# Reading an antibody interface on a DUF4926 domain-containing protein

A glutamate on one strand of this DUF4926 domain-containing protein stood out: the starting antibody Fv cradled it in CDR-H2, with hydrogen bonds from both backbone and side-chain atoms.

Target: MFQEHELAVLVHDLPEDGLAAGDVGTVVGVYSDHLAYEAEFMTTNGTTVAVKTLEADSIRPRSASEITHVREVALPPDDDRRPPVTAQ

Starting Fv: VH: EVQLVESGGGVVQPGGSLRLSCVASGFTFSDQPMNWVRQAPGKGLEWVAFVIGRRNTRYYAESVRGRFTISRDDSKNTVFLQMDSLRPEDTAIYYCAKQLSYRGGSRSIGSFDHWGQGTLVTVSS VL: QSALTQPASVSGSPGQSITISCTGTSSDIGSSNYVSWYRQHPGEAPKAIIFDVSKRLSGISNRFSGSKFGNTASLTISGLQAEDEADYYCAAKGGDGDVLFGGGTKVTVL

Modelled complex:
């Protein structure tokens, strides 16, 4: 069970979002039943890779026995990061 | 392009039932939370229900809890709203709405980037 | 939770700026940046204009800007034009994760 601002580890890949199992995000939204959350995944310099609404079994807390690991990502070009457009 | 097309609206007596459908295209449906939002004639917007993919986690407004059931069939890119025990105050245009998806970081709960044109439900004697 | 509070109407002359307020509580607008704004012309579905308090959807004029302070979010429309005449709704994540809408504001261009 997560509260806002807690760290959460993604348990499976989300390749359309550029995310992989083991990526660490920050909980930025909480549903009151704790069955779902919104999590923000950022690079170390603070660039957001994605913000995802995730069901609770898609994330887990870090365990005390885990070693922090890093994964380098390619960010999309700036034009791919623009807000979605309404289809005409 | 993203399209959402609602259907299933009509006229029904109080206590009756209707099932609404919304067929989606132009995006990866299975990973996107889907919503129903309604608007009574001459009134404002009211969020009704929300379903998340994978496990079909569902949320409902208190005004419809226990009477309405949201569901989805990802193989058909369709979200449904089963409405039972309908009341005159359920009379509204019902919109299907897609939660915002934005790569590059944005709060998306309660943000609806695409809406259908709606389907009218009238509950009257 | 009950709806977010918006003024029932706001008016302005072409070229002026107007601001629409959207007031909630410390458990919705005050606690998070889940704030969005929608424009609805008569007979049409709502269209998203602002999300995440201040971000415009692509294709939305930079005449539209959003902000918040405390429990109040604001939508500002500068350089008011005839096509801005519409109903405007704010939305926010509620304290329990539900979605709250404001009651709507009718904008009239004089």
């Amino acid at each position: 069970m997560f509260q806002e601002h807690e760290l959460a580890v993604l348990v499976h890949d989300l390749p359309e979002d550029g995310l992989a199992a083991g990526d660490v995000g920050t909980v930025v939204g909480v549903y009151s039943d704790h069955l779902a959350y919104e999590a923000e995944f950022m690079t170390t310099n603070g660039t957001t890779v994605a913000v995802k609404t995730l069901e609770a079994d898609s994330i887990r807390p870090r365990s005390a026995s885990e070693i922090t690991h890093v994964r380098e990502v390619a960010l999309p070009p700036d034009d791919d990061r623009r807000p979605p457009v309404t289809a005409q | 392009e993203v399209q959402l097309v609602e259907s299933g609206g009509g006229v029904v007596q109080p206590g009756g039932s209707l099932r609404l459908s919304c067929v989606a295209s132009g995006f990866t449906f299975s990973d996107q939370p889907m919503n129903w939002v309604r608007q009574a004639p001459g009134k404002g917007l009211e969020w009704v229900a929300f379903v998340i993919g994978r496990r079909n986690t569902r949320y409902y407004a208190e005004s419809v809890r226990g009477r309405f059931t949201i569901s989805r069939d990802d193989s058909k890119n369709t979200v449904f709203l089963q409405m039972d025990s309908l009341r005159p105050e359920d009379t509204a245009i019902y919109y299907c709405a897609k939660q915002l998806s934005y790569r590059g970081g944005s709060r998306s709960i309660g943000s609806f980037d695409h809406w259908g044109q709606g389907t009218l439900v009238t509950v009257s004697s | 939770q009950s709806a977010l509070t918006q003024p029932a109407s706001v008016s302005g002359s072409p070229g002026q700026s107007i601001t629409i307020s959207c007031t909630g509580t410390s458990s919705d607008i005050g606690s998070s940046n889940y704030v969005s704004w929608y424009r609805q012309h008569p007979g049409e579905a709502p269209k998203a204009i602002i999300f995440d308090v201040s971000k415009r959807l692509s294709g939305i004029s930079n005449r539209f800007s959003g902000s918040k302070f405390g429990n109040t979010a604001s939508l500002t429309i500068s350089g008011l034009q005839a096509e801005d005449e519409a109903d405007y709704y704010c939305a926010a994540k509620g304290g329990d994760g539900d979605v709250l809408f404001g009651g709507g504001t009718k904008v009239t261009v004089l």

That glutamate was Glu55. Nearby, CDR-H2 and CDR-L3 met the target's Tyr31–Asp33 loop, while CDR-H3 reached Glu38 and the proline-rich tail. Antibody residues carry H: or L:, target residues have no prefix, and numbering is sequential along each chain.

Every structure here, and every gain, loss or tie, was computed rather than measured. Each round mutated the parent, meaning the best design so far.

## Round 1: H:R58K + H:Y102V

H:Arg58 in CDR-H2 had no lasting contact, while H:Tyr102 in CDR-H3 lay against Arg82 and Pro83. Predicted affinity rose, and this became the parent. The pose shifted, with neither new residue holding the target. Shedding the bulky ring may have let the loop settle differently.

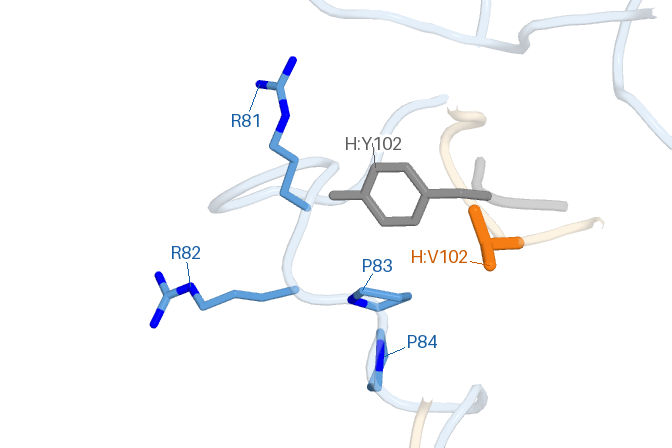
H:Y102V near Arg82 and Pro83, with the old side chain gray, the new one orange and target residues blue. These views use one predicted model apiece and draw its polar contacts as dashes; only those that persist from model to model count as bonds in the text.

## Round 2: H:G110R + L:G95S

H:Gly110 made no persistent contact, and the L:Gly95 backbone hydrogen-bonded to Ser32. The modelled interface improved, and both mutations were kept. H:Arg110 only grazed Tyr31 and Glu38, and L:Ser95 let go of Ser32. In a shifted pose, H:Ser108 lost Glu38, but H:Arg107 gained Thr48 and H:Ile109 gained Val51. Replacing flexible glycines may have favored this seating.

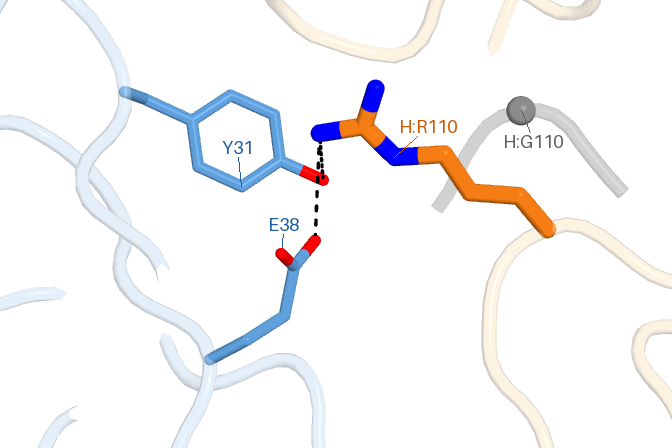
H:G110R beside Tyr31 and Glu38.

## Round 3: H:T57H + H:G104E

H:Thr57 bonded to Glu55 through backbone and side chain, whereas H:Gly104 had no firm contact. Computed binding went down. The histidine preserved the bonds and reached Leu35, but the glutamate merely brushed Thr48, Val49 and Arg82, and H:Arg107 left Thr48. A side chain at 104 may have hampered the CDR-H3 turn.

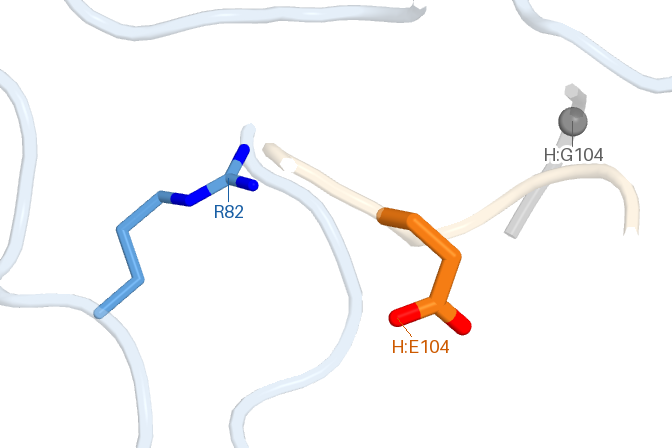
H:G104E near Arg82, with the old binder laid onto the new pose.

## Round 4: H:N56H + H:R110N

H:Asn56 offered Glu55 a backbone hydrogen bond, and H:Arg110 skimmed Tyr31 and Glu38. The predicted effect was neutral, so the parent stayed. H:His56 kept the bond, which needed no particular side chain, while H:Asn110 made no lasting contact. H:Arg107 again lost Thr48, suggesting that this contact was dispensable.

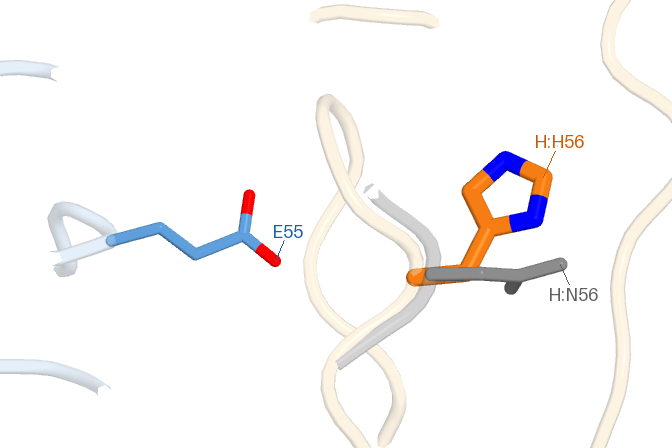
H:N56H beside Glu55, with the old binder laid onto the new pose.

## Round 5: H:G104H + L:D96S

H:Gly104 was free of the target, while L:Asp96 in CDR-L3 rested on Tyr31 and hydrogen-bonded to Ser32. The pair underperformed in silico. The histidine reached Pro76, but the shorter serine lost the Ser32 bonds. Either that loss or a second replacement of the glycine could have been responsible.

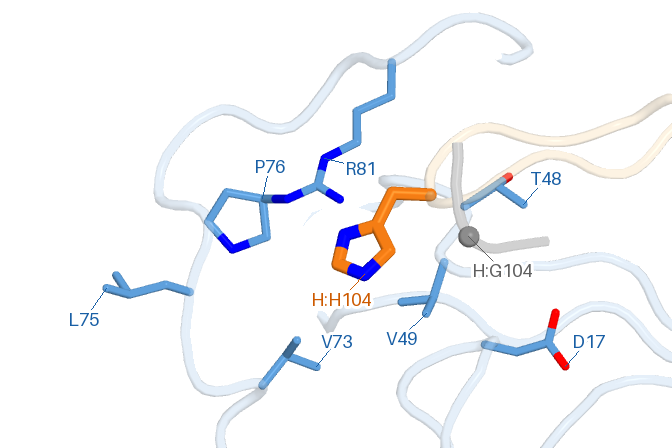
H:G104H near Pro76 and Arg81, with the old binder laid onto the new pose.

## Round 6: H:I52D + H:S106T

H:Ile52 sat against Thr53 and Glu55, and H:Ser106 paired backbone to backbone with Val51. Predicted affinity fell sharply, and no reliable pose emerged. Putting a carboxylate in place of a hydrophobic side chain beside Glu55 seemed the likelier culprit, though the branched threonine was not tested alone.

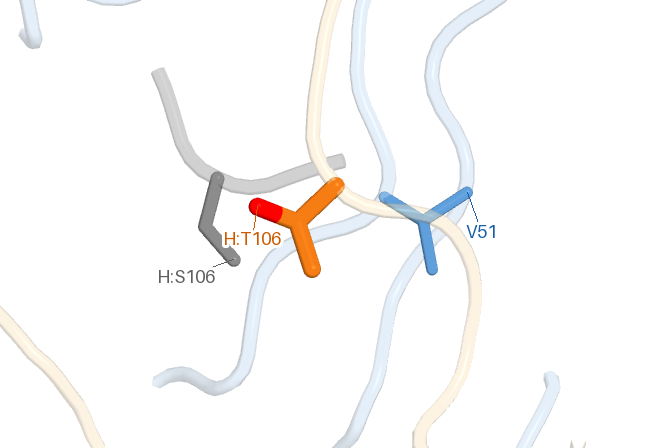
H:S106T with Val51.

## Round 7: H:Y59E + L:D96N

H:Tyr59 covered Tyr31, Asp33 and Ala36 and hydrogen-bonded to Asp33; L:Asp96 held Tyr31 and Ser32. The predicted effect was strongly negative, leaving the complex without a trustworthy arrangement. Glutamate probably sacrificed the ring's packing while bringing negative charge toward Asp33.

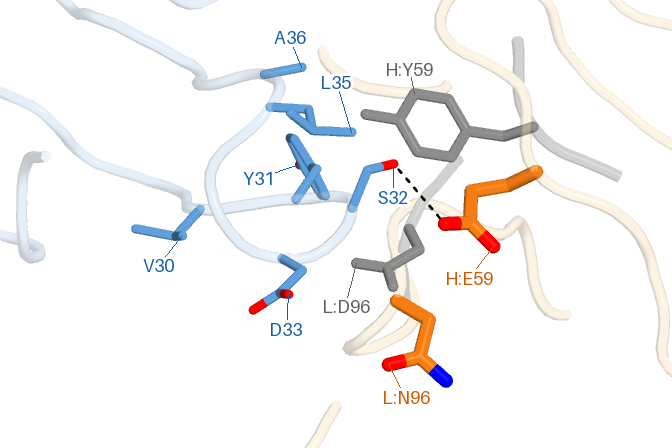
H:Y59E + L:D96N around Tyr31, Ser32 and Asp33.

## Round 8: H:G105L + L:D96N

H:Gly105 had no steady partner, and L:Asp96 was bonded to Ser32. Computed binding dropped steeply. With no dependable pose, the contacts offered no explanation, although leucine may have crowded the CDR-H3 tip or restricted its backbone.

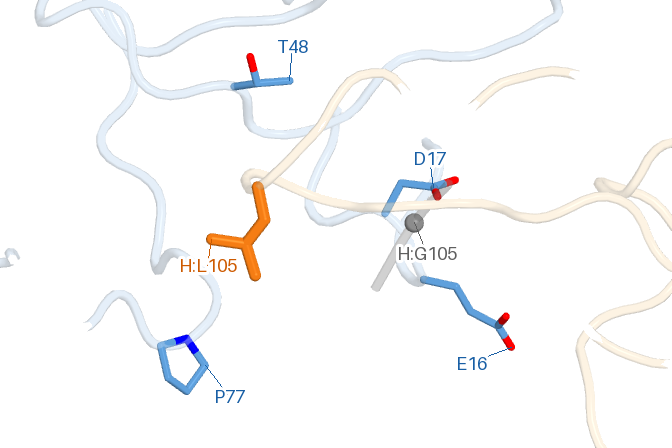
H:G105L near Asp17 and Thr48, with the variant laid onto the earlier design's pose.

## Round 9: H:I109V + L:D96N

H:Ile109 leaned on Glu38 and Val51, and L:Asp96 on Tyr31 and Ser32. The modelled interface deteriorated. Valine kept the same neighbors, perhaps filling the space less well, while the asparagine lost the Ser32 bonds and only grazed the loop.

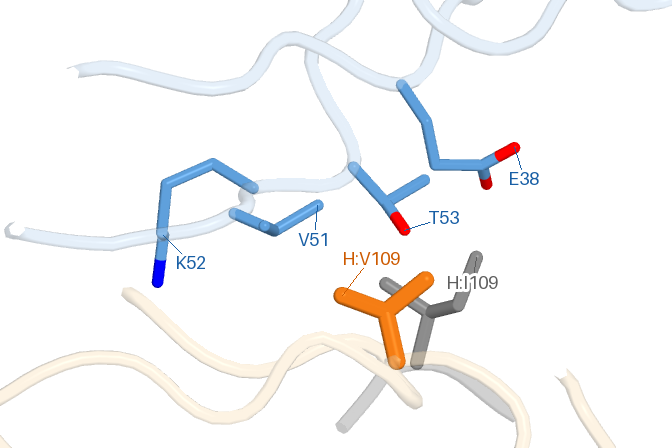
H:I109V beside Glu38 and Val51.

## Round 10: H:R103H + L:D96N

H:Arg103 touched Pro76, and L:Asp96 gripped Ser32 beside Tyr31. This variant underperformed badly in silico. The histidine met Pro76 and Asp78, but the asparagine touched Ser32 without bonding, and H:Arg54 lost its hydrogen bond to His12. Weakening at separate sites may have added up.

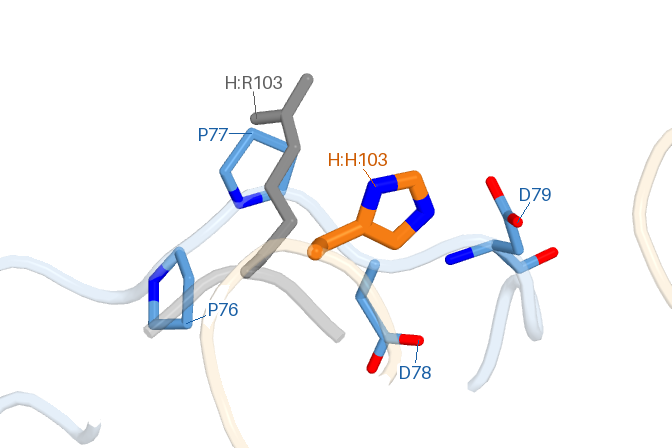
H:R103H near Pro76 and Asp78.

## Round 11: H:R103Y + H:G105H

H:Arg103 lay on Pro76, while H:Gly105 held nothing consistently. Predicted affinity hardly moved, and the parent stood. The pose shifted, placing the tyrosine on Pro77 and the histidine lightly against Glu16, Asp17 and Pro76. Arginine thus seemed inessential at 103, and bulk alone could not explain the leucine result at 105.

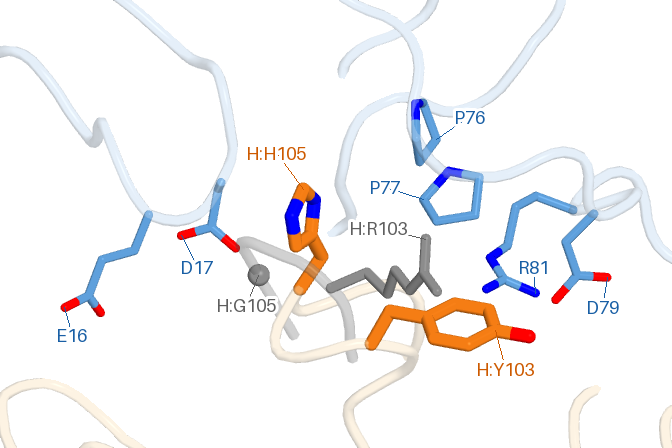
H:R103Y + H:G105H near Asp17, Pro76 and Pro77.

## Round 12: H:R54Y + H:R55K

H:Arg54 hydrogen-bonded to His12, H:Arg55 formed a salt bridge with Asp57, and both backbones bonded to Glu55. Computed binding stayed level, and neither mutation was kept. The tyrosine rested on His12 and Asp57, while lysine maintained the salt bridge. Conserving that charge and the backbone bonds probably sufficed.

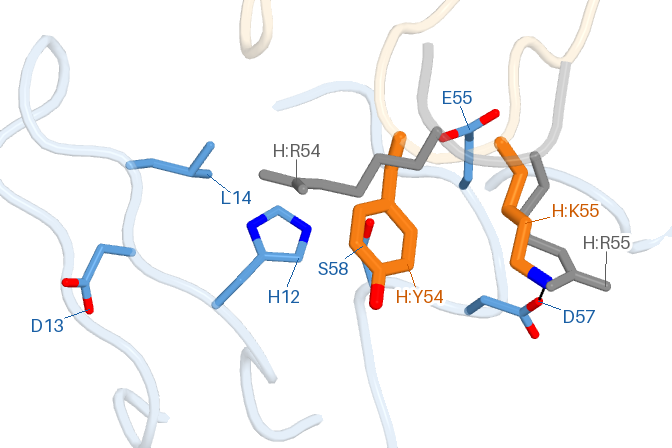
H:R54Y + H:R55K with His12, Glu55 and Asp57.

## Round 13: H:Q99D + L:D96N

H:Gln99, at the base of CDR-H3, only brushed Thr53, and L:Asp96 engaged Tyr31 and Ser32. The pair outperformed the parent in silico and replaced it.

H:Asp99 had no stable target contact, and this time L:Asn96 retained the Ser32 bonds. H:Gln32 gained a hydrogen bond to Lys52, H:Ile52 reached Leu54 and H:Thr57 reached Leu35, although H:Arg54 lost its His12 bond. Since L:D96N had previously accompanied only losses, an indirect effect of H:Asp99 was plausible, but neither mutation was isolated.

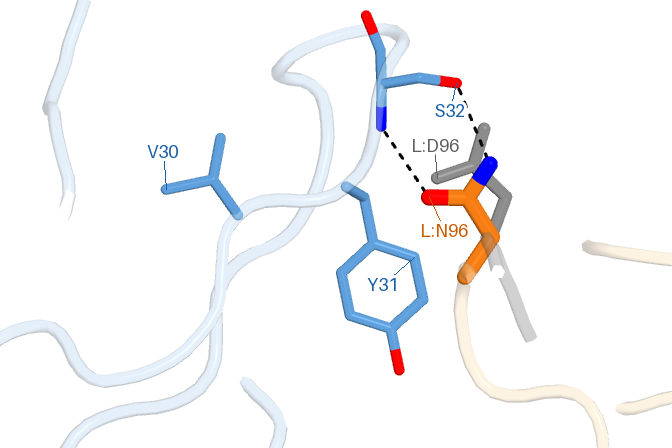
L:D96N beside Tyr31 and Ser32.

## Round 14: H:R110N + H:H114Q

H:Arg110 now skimmed Thr53, and H:His114 lightly touched Pro84 and Thr86. Predicted affinity fell a long way. Neither replacement held the target, and the recent Lys52, Leu54 and Leu35 contacts vanished as H:Arg54 returned to His12. H:R110N had been tolerated in round 4, so either H:His114 mattered or the arginine had become important, perhaps alongside H:Asp99.

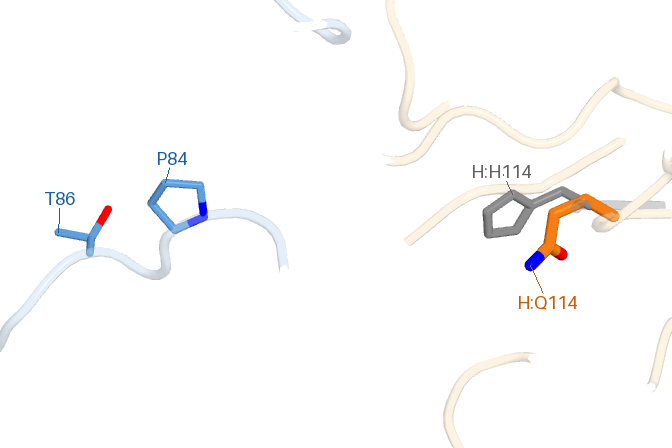
H:H114Q near Pro84 and Thr86.

## Round 15: H:R55Y + H:Y59D

H:Arg55 paired with Asp57, and H:Tyr59 spanned Tyr31, Asp33 and Ala36. The modelled interface deteriorated severely. H:Tyr55 kept the backbone bond to Glu55 but could not supply the salt bridge, and H:Asp59 just grazed Ser32. The pose shifted, losing the Lys52 and Leu54 contacts. Both mutations made the binder more negative opposite acidic residues, which probably hurt.

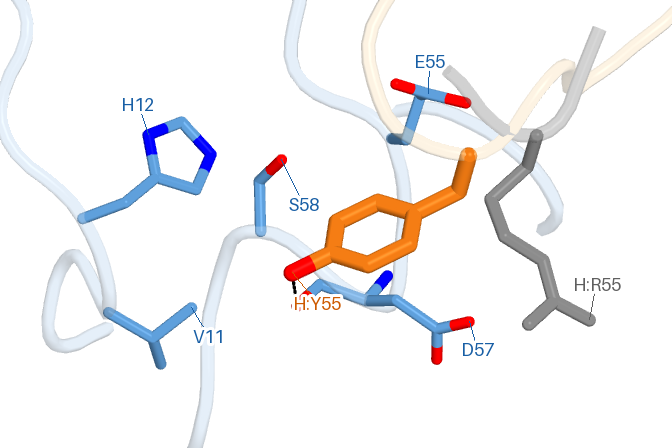
H:R55Y beside Glu55, Asp57 and Ser58.

## Round 16: H:S106I + L:N96M

H:Ser106 made its backbone bond with Val51, and L:Asn96 touched Tyr31 and bonded to Ser32. The variant tied in silico, leaving the parent in place. Isoleucine lost Val51, and methionine lay against Tyr31 and Ser32 without bonding. H:Val102 moved from Arg81 and Pro83 to Asp17 and Ala50. The new contacts may have offset the missing bonds, so neither bond looked indispensable.

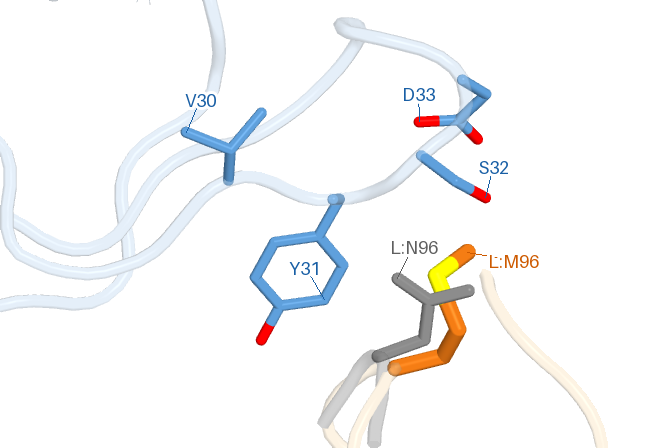
L:N96M beside Tyr31 and Ser32.

## Round 17: H:Y59L + L:Y34P

H:Tyr59 held the Tyr31–Asp33 loop, while L:Tyr34 in CDR-L1 only skirted Val28 and Val51. Computed binding went far down. Leucine merely brushed Ser32, proline made no lasting contact, and the Lys52 and Leu54 contacts disappeared. Leucine carried no charge, which pointed to the missing ring and hydroxyl, though proline could also have distorted CDR-L1.

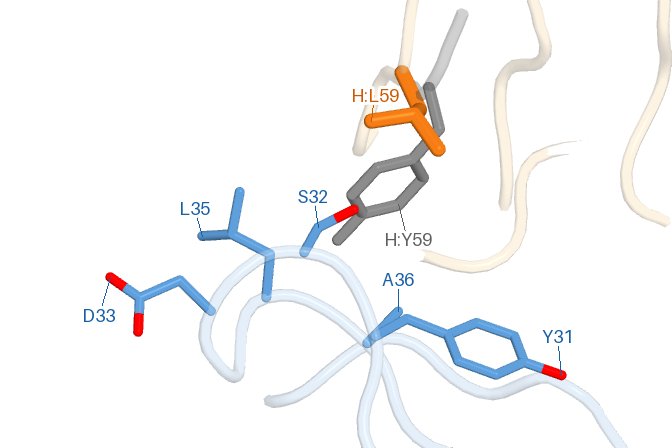
H:Y59L near Tyr31, Asp33 and Ala36.

## Round 18: H:G53T + H:T57I

H:Gly53 grazed Glu55, while H:Thr57 touched Leu35 and bonded to Glu55 through backbone and hydroxyl. The predicted effect was large and negative. H:Thr53 added a backbone bond to Glu55, but isoleucine lost the side-chain bond, and H:Val102 and L:Phe51 both left Pro83. Removing a polar partner from the carboxylate was probably costly, and replacing the glycine may have strained the turn.

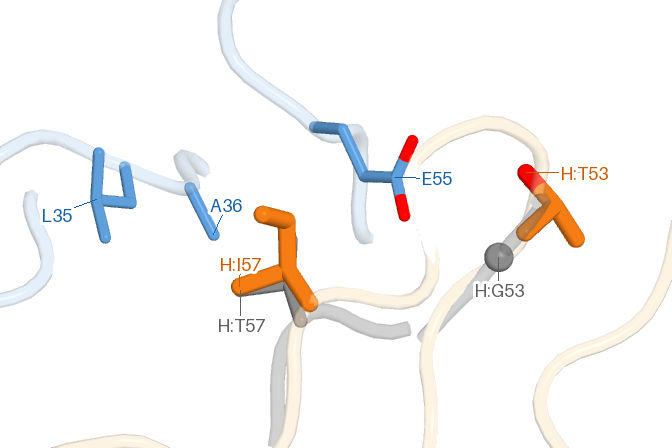
H:G53T + H:T57I around Leu35 and Glu55.

## The final design and what this target wants

The best design came from round 13 and carried H:R58K + H:Q99D + H:Y102V + H:G110R + L:G95S + L:D96N. It far outperformed the start in silico, with a confidently modelled interface.

Final Fv: VH: EVQLVESGGGVVQPGGSLRLSCVASGFTFSDQPMNWVRQAPGKGLEWVAFVIGRRNTKYYAESVRGRFTISRDDSKNTVFLQMDSLRPEDTAIYYCAKDLSVRGGSRSIRSFDHWGQGTLVTVSS VL: QSALTQPASVSGSPGQSITISCTGTSSDIGSSNYVSWYRQHPGEAPKAIIFDVSKRLSGISNRFSGSKFGNTASLTISGLQAEDEADYYCAAKGSNGDVLFGGGTKVTVL

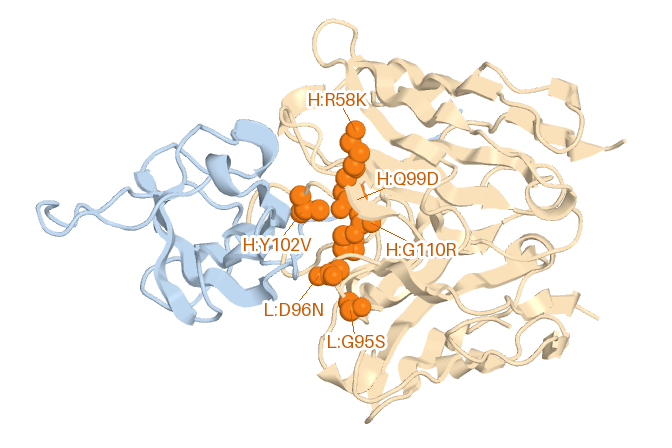
The final complex, with the target pale blue, the binder pale orange and side chains that differ from the start as orange spheres.

The predictions favored an intact CDR-H2 cradle around Glu55: backbone bonds from H:54–57, hydrophobic H:Ile52, glycine at H:53, a hydrogen-bonding side chain at H:57 and a positive one at H:55 for Asp57. H:Tyr59 appeared to anchor the Tyr31–Asp33 loop, as every variant replacing it fared far worse. L:96 and H:54 seemed more forgiving.

In CDR-H3, the models preferred valine at H:102 against the tail, glycine at H:104 and isoleucine at H:109 over Val51, together with H:Asp99, H:Arg110 and H:His114 at the base, despite their sparse contacts. The light chain added a salt bridge from L:Lys93 to Glu38 and packing around Pro83.

Because mutations came in pairs, these assignments remained inferences. The predictions argued most clearly against acidic residues facing Glu55 or Asp33, and against trading the tyrosine at H:59 or the hydroxyl at H:57 for purely hydrophobic side chains.